# Designing a minibinder against Lactobacillus flavodoxin

The target was flavodoxin from Lactobacillus.

Target sequence: MTNTLVAYYSLTGNTKKIANEISKVIGSNLFEITVAADTFPNGMFETADVAKEQRKTGNLPSLTSHIPEMSSYDKIIVAGPNWSGAVATPVVSFLKDIQGFAEQIISINTSVGQNDNLYNEDFREQANDLNVVLTVNNDAEKAIDYLK

Starting binder sequence: MLDMSLDEALDELKRRGMFDDLIPAYVEKIAKTLGISPEEAVQLLLIAYILYQAGYSKKDIVEILAEVLEKSGINTSSSKIDVIKKLKAIFGVD

Here is the predicted structure of the unmutated complex.
Amino acid sequence: MTNTLVAYYSLTGNTKKIANEISKVIGSNLFEITVAADTFPNGMFETADVAKEQRKTGNLPSLTSHIPEMSSYDKIIVAGPNWSGAVATPVVSFLKDIQGFAEQIISINTSVGQNDNLYNEDFREQANDLNVVLTVNNDAEKAIDYLK
Amino acid sequence: MLDMSLDEALDELKRRGMFDDLIPAYVEKIAKTLGISPEEAVQLLLIAYILYQAGYSKKDIVEILAEVLEKSGINTSSSKIDVIKKLKAIFGVD
């Protein structure tokens, strides 16, 4: 019996839509990665600056959502927005908080325009020792197909 | 304006480091608020982001964007004063 968790972070709702779609199709539990409400300012110029400073200093936001017991899952789908070729800082925090999970990780990012490999490379780096078995861009169907 | 396609401007915004989540939200907001096309909106957004990266204040960016709209002959159905007010609201200028 496979037991999959869909964990996601979404700033504007695009990633949330894909994560919900996958969770409904596969019948998985859904976990929202959340941070304090004032972590990111309300402005396009300022939001990118805050996230870049967090990555530069290593002062990543702490999660406000409680990570569920991981021992029952054999796969985790980690969905997040593509932040200019980088993993969103709340997702980096999540990956750090789940170090020690020995089963499979699937990465999904949401992006616009032409796909790039920079997010996937950063995700594998931030995942460290986690077992990343698949990375997909904007493709809920490919992730669902892999789980079958 | 910059004489770019929608896709070219989107790719340039991403290459310059604007977050993918924010691009469609701001393009839609600009297009609807000013009554201009998505193609025109994405070019304004790119100009704004270039100016921001060059160190311009948000206040100066708003005034430059209003001038760009006027010189490009884009009909916003608004006076220049109203365009500046709308741009200030979009970009968070007091």
């Amino acid at each position: 019996m496979t037991n999959t968790l869909v964990a996601y972070y979404s700033l504007t709702g695009n990633t949330k839509k894909i994560a919900n779609e996958i969770s409904k199709v596969i019948g998985s539990n859904l976990f929202e990665i959340t941070v304090a409400a004032d972590t990111f300012p309300n402005g396009m110029f300022e939001t990118a600056d805050v996230a870049k400073e967090q990555r530069k200093t290593g002062n990543l936001p702490s999660l406000t959502s409680h990570i569920p017991e991981m021992s029952s899952y054999d796969k985790i789908i980690v969905a997040g927005p593509n932040w200019s070729g980088a993993v969103a800082t709340p997702v980096v925090s999540f990956l750090k908080d789940i170090q020690g999970f020995a089963e499979q990780i699937i990465s999904i990012n949401t992006s616009v325009g032409q796909n790039d490999n920079l997010y996937n490379e950063d995700f594998r780096e931030q995942a460290n020792d986690l077992n990343v078995v698949l990375t997909v861009n904007n493709d809920a169907e490919k992730a669902i197909d892999y789980l079958k | 304006m910059l004489d770019m396609s929608l896709d070219e401007a989107l790719d340039e915004l991403k290459r310059r480091g604007m977050f993918d989540d924010l691009i469609p939200a701001y393009v839609e907001k600009i297009a609807k608020t000013l009554g201009i096309s998505p193609e025109e909106a994405v070019q304004l957004l790119l100009i704004a982001y270039i100016l921001y990266q060059a160190g311009y204040s948000k206040k100066d960016i708003v005034e430059i964007l209003a001038e760009v709209l006027e010189k490009s002959g884009i009909n916003t159905s608004s006076s220049k004063i109203d365009v500046i007010k709308k741009l200030k609201a979009i970009f968070g200028v007091d």

All structures and binding effects described here were computed, and none was measured.

## The target's Gln114 and Thr12 regions

Round 1 put glutamate in place of the binder's Asp11 and serine in place of Lys14, both in helix 1. Asp11 had grazed target Gly113 and Gln114, while Lys14 had rested on target Val112 and hydrogen-bonded to the backbone there and at Gln114. According to the prediction, the variant bound better than the starting design, so it became the parent, the design on which further swaps were made. Both new residues lay against target Gln114, and binder Pro24 lost touch with Val112. The lysine's hydrogen bonds seemed dispensable, though neither swap could be credited alone.

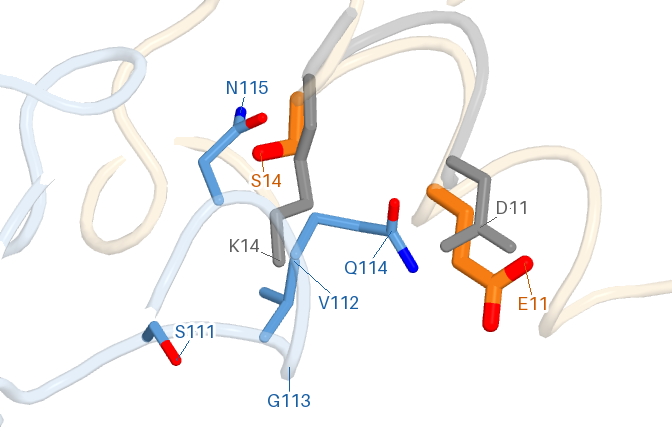
Glutamate in place of Asp11 and serine in place of Lys14 near target Val112 and Gln114, with old side chains gray, new ones orange and target residues blue. In every panel, a dashed line is a polar contact in that particular model; the text counts only contacts that most of the models share.

Round 2 tried asparagine in place of Asp21, in binder helix 2. The aspartate had sat against target Thr12 and Pro81, with a hydrogen bond to Trp83 and a backbone hydrogen bond to Thr12. Incorporating asparagine sharply reduced predicted affinity, and the parent stayed. No reliable bound arrangement emerged. Asparagine is nearly the same shape but neutral, which suggested that the charged carboxylate mattered.

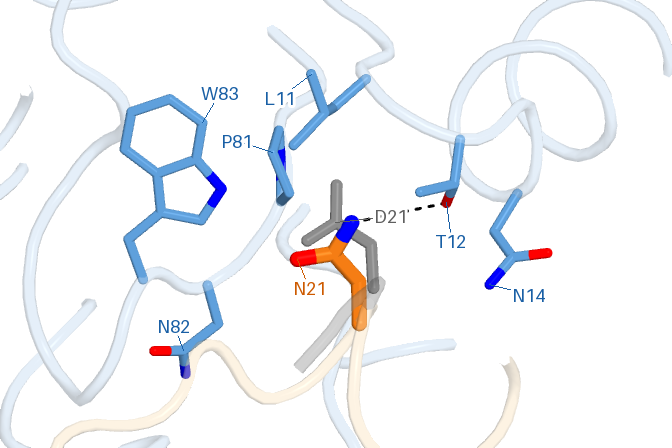
Asparagine in place of Asp21, with target Thr12, Pro81 and Trp83.

Round 3 combined tyrosine in place of Leu22, arginine in place of Tyr52 and valine in place of Ile61. Leu22, in helix 2, had touched target Leu11 and Met44. Tyr52, in helix 3, had leaned on target Phe45 and hydrogen-bonded to Asp49, while Ile61, in helix 4, had only brushed Phe45. Predicted affinity fell, and the swaps were dropped. Tyr22 added contacts with target Thr12 and Thr47, but Arg52 made no bond to Asp49, and binder Val61, Lys58 and Phe91 were all off Phe45. Uncovering that ring may have outweighed the gains.

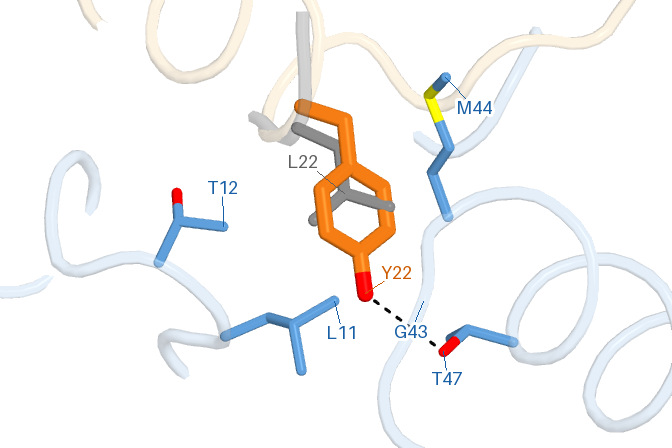
Tyrosine in place of Leu22, with target Leu11, Thr12, Met44 and Thr47.

Round 4 placed serine at the position of Asp21, the binder residue lying among target Thr12, Pro81 and Trp83. In modelled binding, the variant was severely impaired and was set aside. Serine kept only the backbone hydrogen bond to Thr12. Short and uncharged, it apparently could neither fill the site nor stand in for the carboxylate.

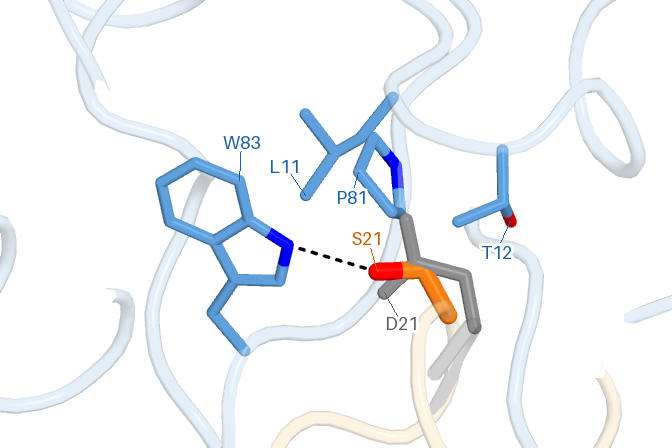
Serine in place of Asp21, with target Thr12, Pro81 and Trp83.

Round 5 introduced tyrosine in place of binder Glu11, which had rested on target Gln114. The prediction had this variant binding about as well as the parent, which was retained. Tyrosine touched the same glutamine and nothing new, so this position seemed fairly indifferent to charge and bulk.

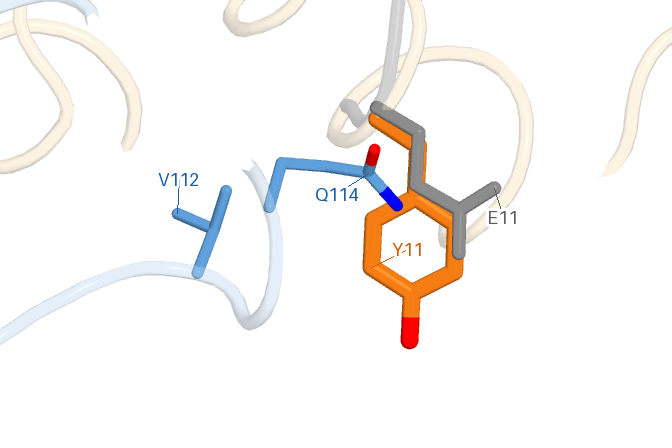
Tyrosine in place of Glu11, near target Val112 and Gln114.

## The target's Met44–Phe45 patch and Trp83 loop

Round 6 put arginine in place of binder Ala48, in helix 3, and methionine in place of Ile61. Both old residues had made only glancing contact with target Phe45. Incorporating the pair lowered predicted affinity, so neither was kept. Binder Arg48 and Tyr49 reached target Met44, while Met61 found no lasting partner. Binder Tyr52 lost its bond to target Asp49, Lys58 left Phe45, and Phe91 left Met44. The longer side chains may have displaced well-seated neighbours.

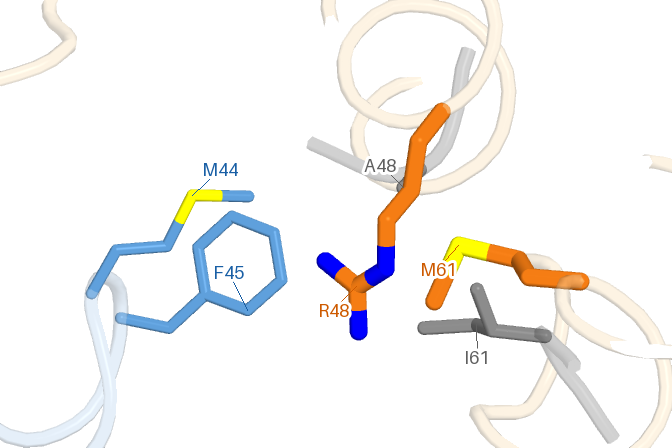
Arginine in place of binder Ala48 and methionine in place of Ile61, with target Met44 and Phe45.

Round 7 paired tyrosine in place of Asp20, in helix 2, with glutamate in place of binder Ala48, which had skimmed target Phe45. Asp20 had nestled against target Asn82, Ser111 and Val112, bonding to the Val112 backbone and, through its own backbone, to that of Asn82. Predicted affinity was badly compromised, and the parent stood. The model could not place the binder with confidence. A bulky ring in a snug polar site was a plausible cause, but so was a charge beside Phe45.

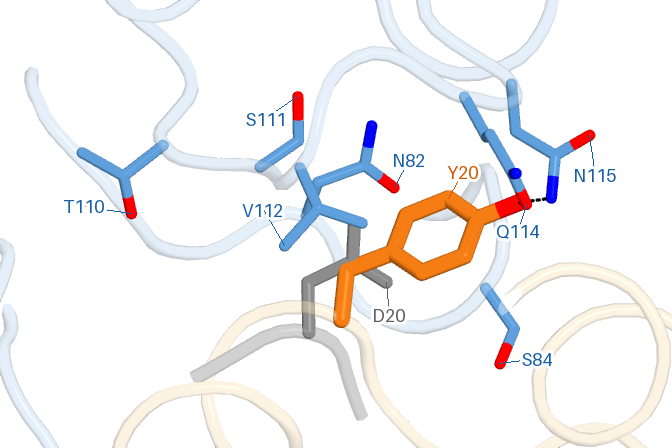
Tyrosine in place of Asp20, with target Asn82, Ser111 and Val112.

Round 8 tried valine in place of Phe19, in the binder loop before helix 2. The starting design had this ring against target Thr47, Ala48, Ala51 and Trp83. Predicted binding was essentially unchanged, and the swap was not adopted. Valine kept those contacts except Ala51. Binder Ser14 and Met18 gained backbone hydrogen bonds to target Ser84, while Asp20 loosened from Asn82 and Ser111. A smaller nonpolar residue seemed sufficient, perhaps because the loop resettled.

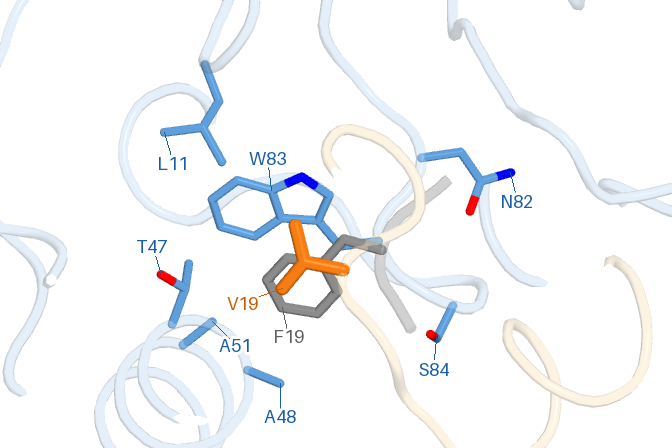
Valine in place of Phe19, with target Thr47, Ala48, Ala51 and Trp83.

Round 9 put glutamate in place of binder Asp21, with its hydrogen bonds to target Thr12 and Trp83. According to the prediction, the variant bound worse than the parent, and it was discarded. Glutamate touched target Leu11, Thr12 and Pro81 and bonded to the Thr12 backbone, but missed Trp83, and binder Asp20 came away from Asn82. The penalty was milder than with asparagine or serine, suggesting that charge mattered most and length also counted.

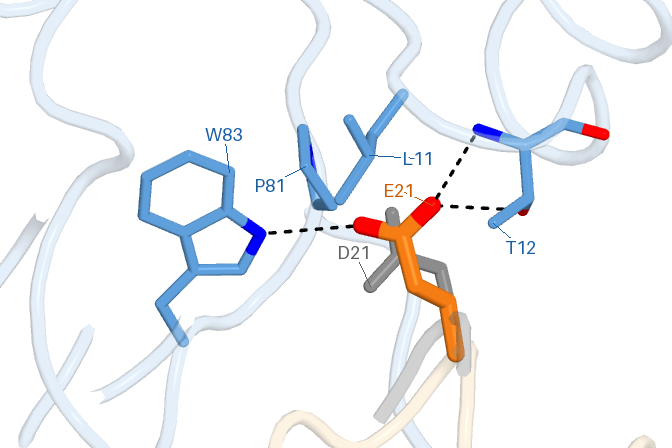
Glutamate in place of Asp21, with target Leu11, Thr12, Pro81 and Trp83.

Round 10 brought valine in place of Tyr26, in helix 2, and leucine in place of Tyr52. Tyr26 had lain on target Met44, while Tyr52 had covered target Phe45 and bonded to Asp49. Incorporating both reduced predicted affinity, leaving the parent in place. The replacements still touched Met44 and Phe45, but leucine had no hydroxyl for Asp49. That lost bond, or the smaller surface of either side chain, could explain the decline.

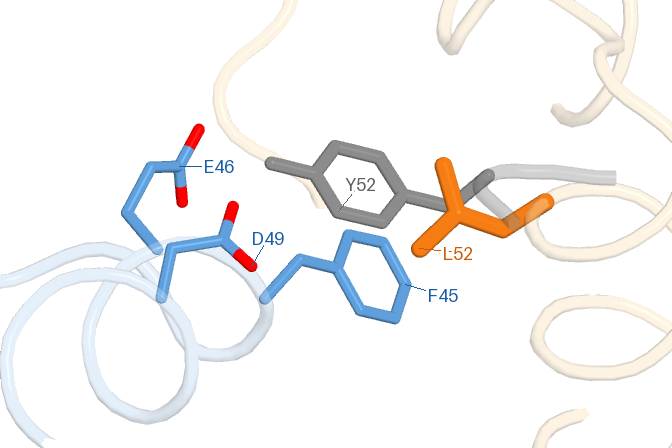
Leucine in place of Tyr52, with target Phe45, Glu46 and Asp49.

## Target Val112 and the binder loop

Round 11 introduced isoleucine in place of Pro24, a helix 2 residue with no persistent target contact in the parent. Predicted affinity was greatly improved, and this variant became the parent. Ile24 settled against target Val112. The binder loop also shifted: Met18 reached target Phe45 and Ala48, and Gly17 made a backbone hydrogen bond to target Lys52. Binder Asp21 gave up its backbone bond to Thr12, and Phe91 left Met44. Isoleucine probably helped by burying nonpolar surface on Val112, and perhaps by restoring the backbone amide hydrogen that proline lacks.

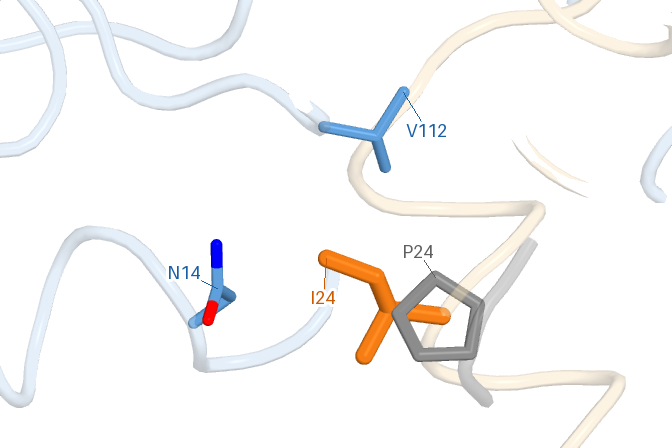
Isoleucine in place of Pro24, with target Asn14 and Val112.

Round 12 combined aspartate in place of Phe19 with valine in place of both Tyr52 and Phe91. Phe19 had by then spanned target Ala48, Ala51, Lys52, Trp83 and Ser84. Binder Tyr52 and Phe91, the latter in helix 5, had both pressed on target Phe45, with Tyr52 also bonding to Asp49. Modelled binding was heavily impaired, and the swaps were abandoned. No dependable complex was found. Removing so much aromatic surface while adding a charge likely undermined the nonpolar interface, though no single swap could be blamed.

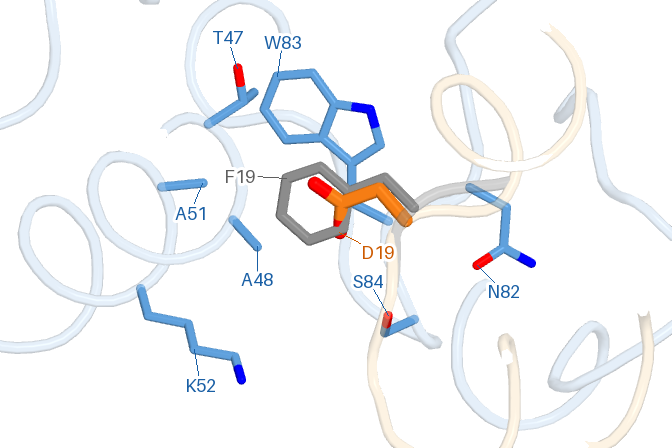
Aspartate in place of Phe19, with target Ala48, Ala51, Lys52, Trp83 and Ser84.

Round 13 put glutamine in place of Glu11 and leucine in place of Met18. Glu11 had just grazed target Val112 and Gln114, and Met18, in the loop, had touched target Met44, Phe45 and Ala48. The variant was predicted to bind much like the parent, which was kept. Gln11 rested on Gln114, and Leu18 held Met44 and Phe45 but not Ala48. Leucine appeared to be an adequate nonpolar substitute.

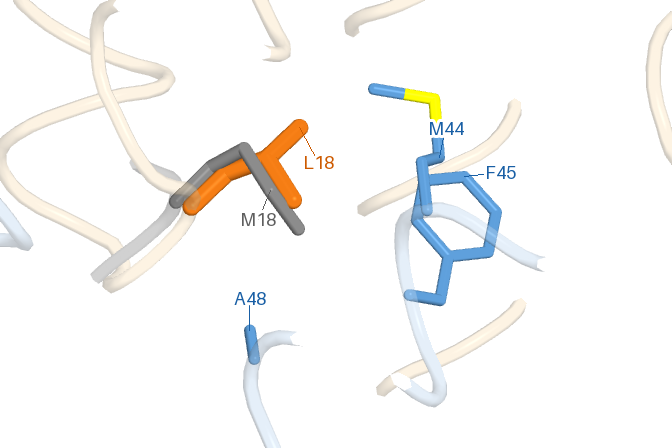
Leucine in place of Met18, with target Met44, Phe45 and Ala48.

Round 14 used valine in place of Phe19 and alanine in place of both Tyr26 and Leu45. Phe19 had lain between target Ala48 and Trp83, while binder Tyr26 and Leu45, the latter in helix 3, had both contacted target Met44. Incorporating these swaps cut predicted affinity steeply, and none was carried forward. The binder had no trustworthy placement. Since Val19 had been tolerated in an earlier parent, suspicion fell on the alanines, which may have exposed Met44 or weakened the binder's own fold.

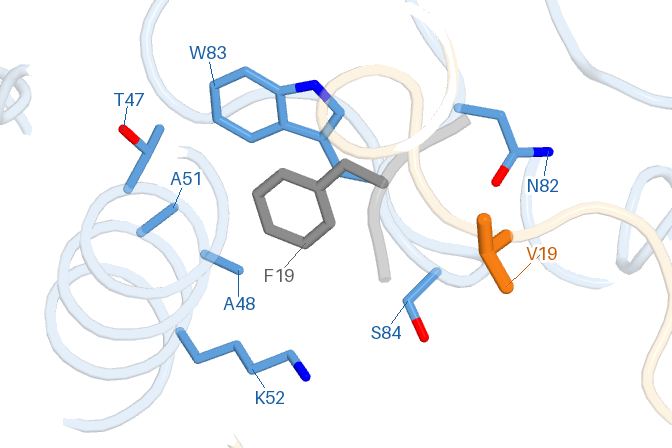
Valine in place of Phe19, superimposed on the earlier design's pose, with target Ala48, Ala51 and Trp83.

## Around target Met44, Ala48 and Ser84

Round 15 tried lysine in place of binder Met18, which had touched target Met44, Phe45 and Ala48. Predicted affinity was severely compromised, so the parent remained. Lysine still lay along Met44 and Phe45 and even bonded to the Met44 backbone, but it lost Ala48, and binder Phe19 left target Lys52. The new bond probably could not repay the cost of holding a charge against a greasy surface.

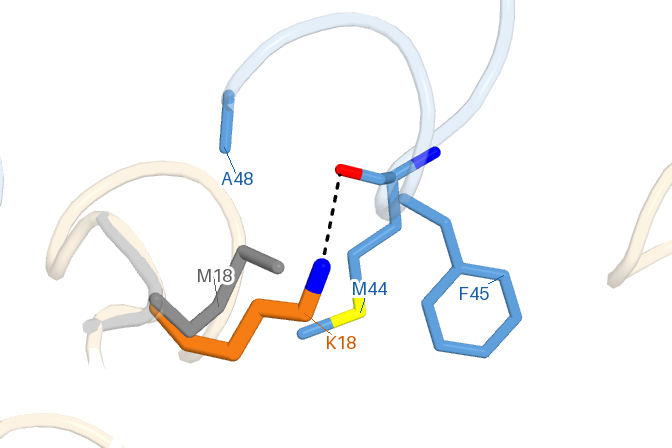
Lysine in place of Met18, with target Met44, Phe45 and Ala48.

Round 16 put aspartate in place of Ser14 and glycine in place of Tyr26. These binder residues had rested on target Gln114 and Met44, respectively. In the model, binding was impaired, and both swaps were dropped. Asp14 kept Gln114 and added a hydrogen bond to target Asn115, but Gly26 scarcely reached Met44, and binder Leu45 slid from Met44 to Phe45. Losing cover on Met44 was a likely cause, perhaps compounded by glycine's tendency to loosen helices.

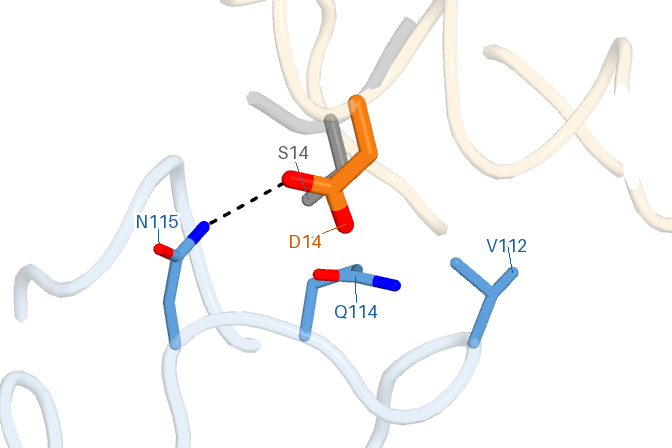
Aspartate in place of Ser14, with target Val112, Gln114 and Asn115.

Round 17 placed asparagine at the position of binder Met18, the loop's contact with target Met44, Phe45 and Ala48. According to the prediction, this variant bound worse than the parent, which stayed. Asparagine reached only Met44, and binder Phe19 again left target Lys52. Taken with lysine and leucine, this suggested that the site favored a nonpolar side chain and tolerated charge least.

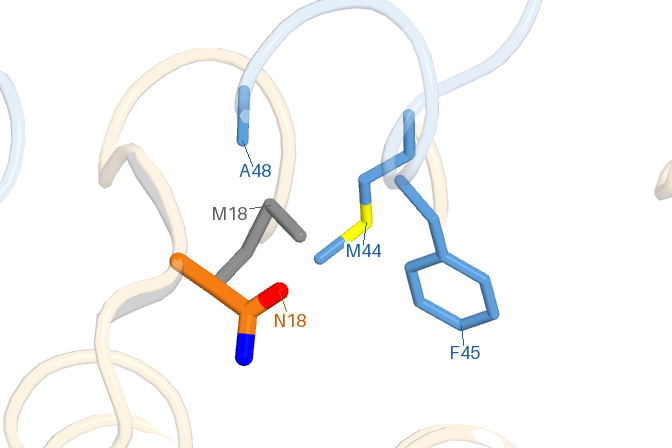
Asparagine in place of Met18, with target Met44, Phe45 and Ala48.

Round 18 combined leucine in place of Met18, proline in place of Phe19 and tryptophan in place of Tyr49. Met18 had touched target Met44, Phe45 and Ala48, Phe19 had stretched from target Ala48 to Trp83 and Ser84, and Tyr49, in helix 3, had lain on target Phe45. Incorporating the three raised predicted affinity, and the variant became the parent. Leu18 held Met44, Pro19 sat against Ala48 and Trp83, and Trp49 covered Phe45 and Ala48. Binder Ser14, Gly17 and Leu18 formed backbone hydrogen bonds with target Ser84, Gly17 releasing Lys52, and binder Leu10 reached Val112. Proline may have stiffened the loop while tryptophan broadened the nonpolar contact, but their contributions were not separated.

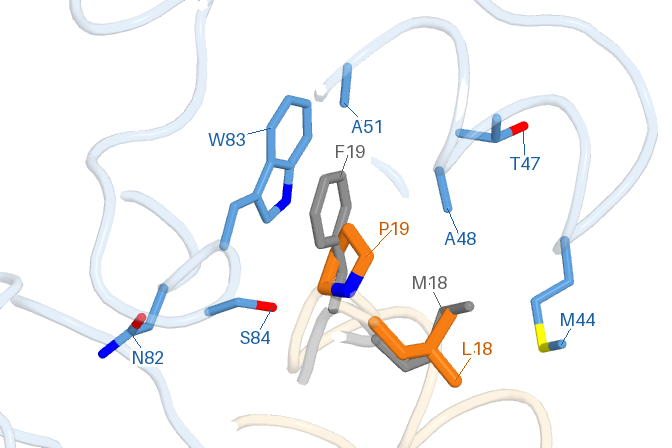
Leucine in place of Met18 and proline in place of Phe19, with target Met44, Ala48, Trp83 and Ser84.

## The whole interface

The round 18 design was the best overall, with a confidently modelled interface and predicted binding far better than the start. It carried Glu11, Ser14, Leu18, Pro19, Ile24 and Trp49.

Final binder sequence: MLDMSLDEALEELSRRGLPDDLIIAYVEKIAKTLGISPEEAVQLLLIAWILYQAGYSKKDIVEILAEVLEKSGINTSSSKIDVIKKLKAIFGVD

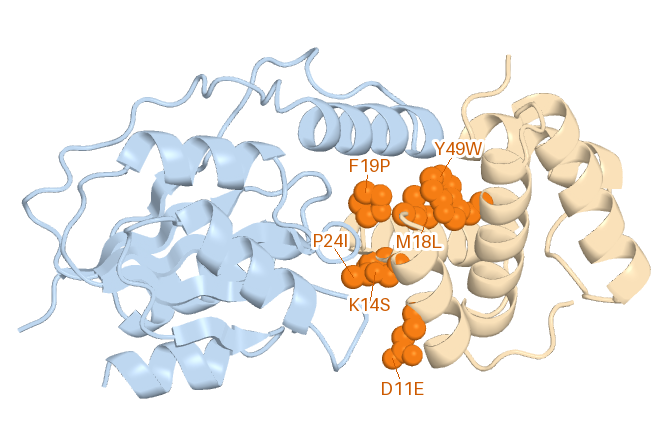
The final complex, with the target pale blue, the binder pale orange and side chains that differ from the start as orange spheres.

The predictions favored a short carboxylate at binder position 21, facing target Thr12, Pro81 and Trp83, where neutral or longer replacements all fared worse. Binder Asp20 was well seated by target Asn82, Ser111 and Val112, though it was never swapped alone. The clearest single gain came from nonpolar isoleucine at position 24, against target Val112.

They also favored broad nonpolar cover over target Met44 and Phe45, supplied by binder Leu18, Leu22, Tyr26, Leu45, Trp49 and Phe91. At its edge, binder Tyr52 bonded to target Asp49 and Lys58 formed a salt bridge with Glu46. Position 19 accepted smaller nonpolar residues, and position 11 was permissive. The changes to avoid were polar or charged residues at position 18 and, judging from combined swaps, shrinking the aromatics around this patch or putting long charged side chains at binder position 48. An added hydrogen bond did not rescue predicted binding when nonpolar contact was lost with it.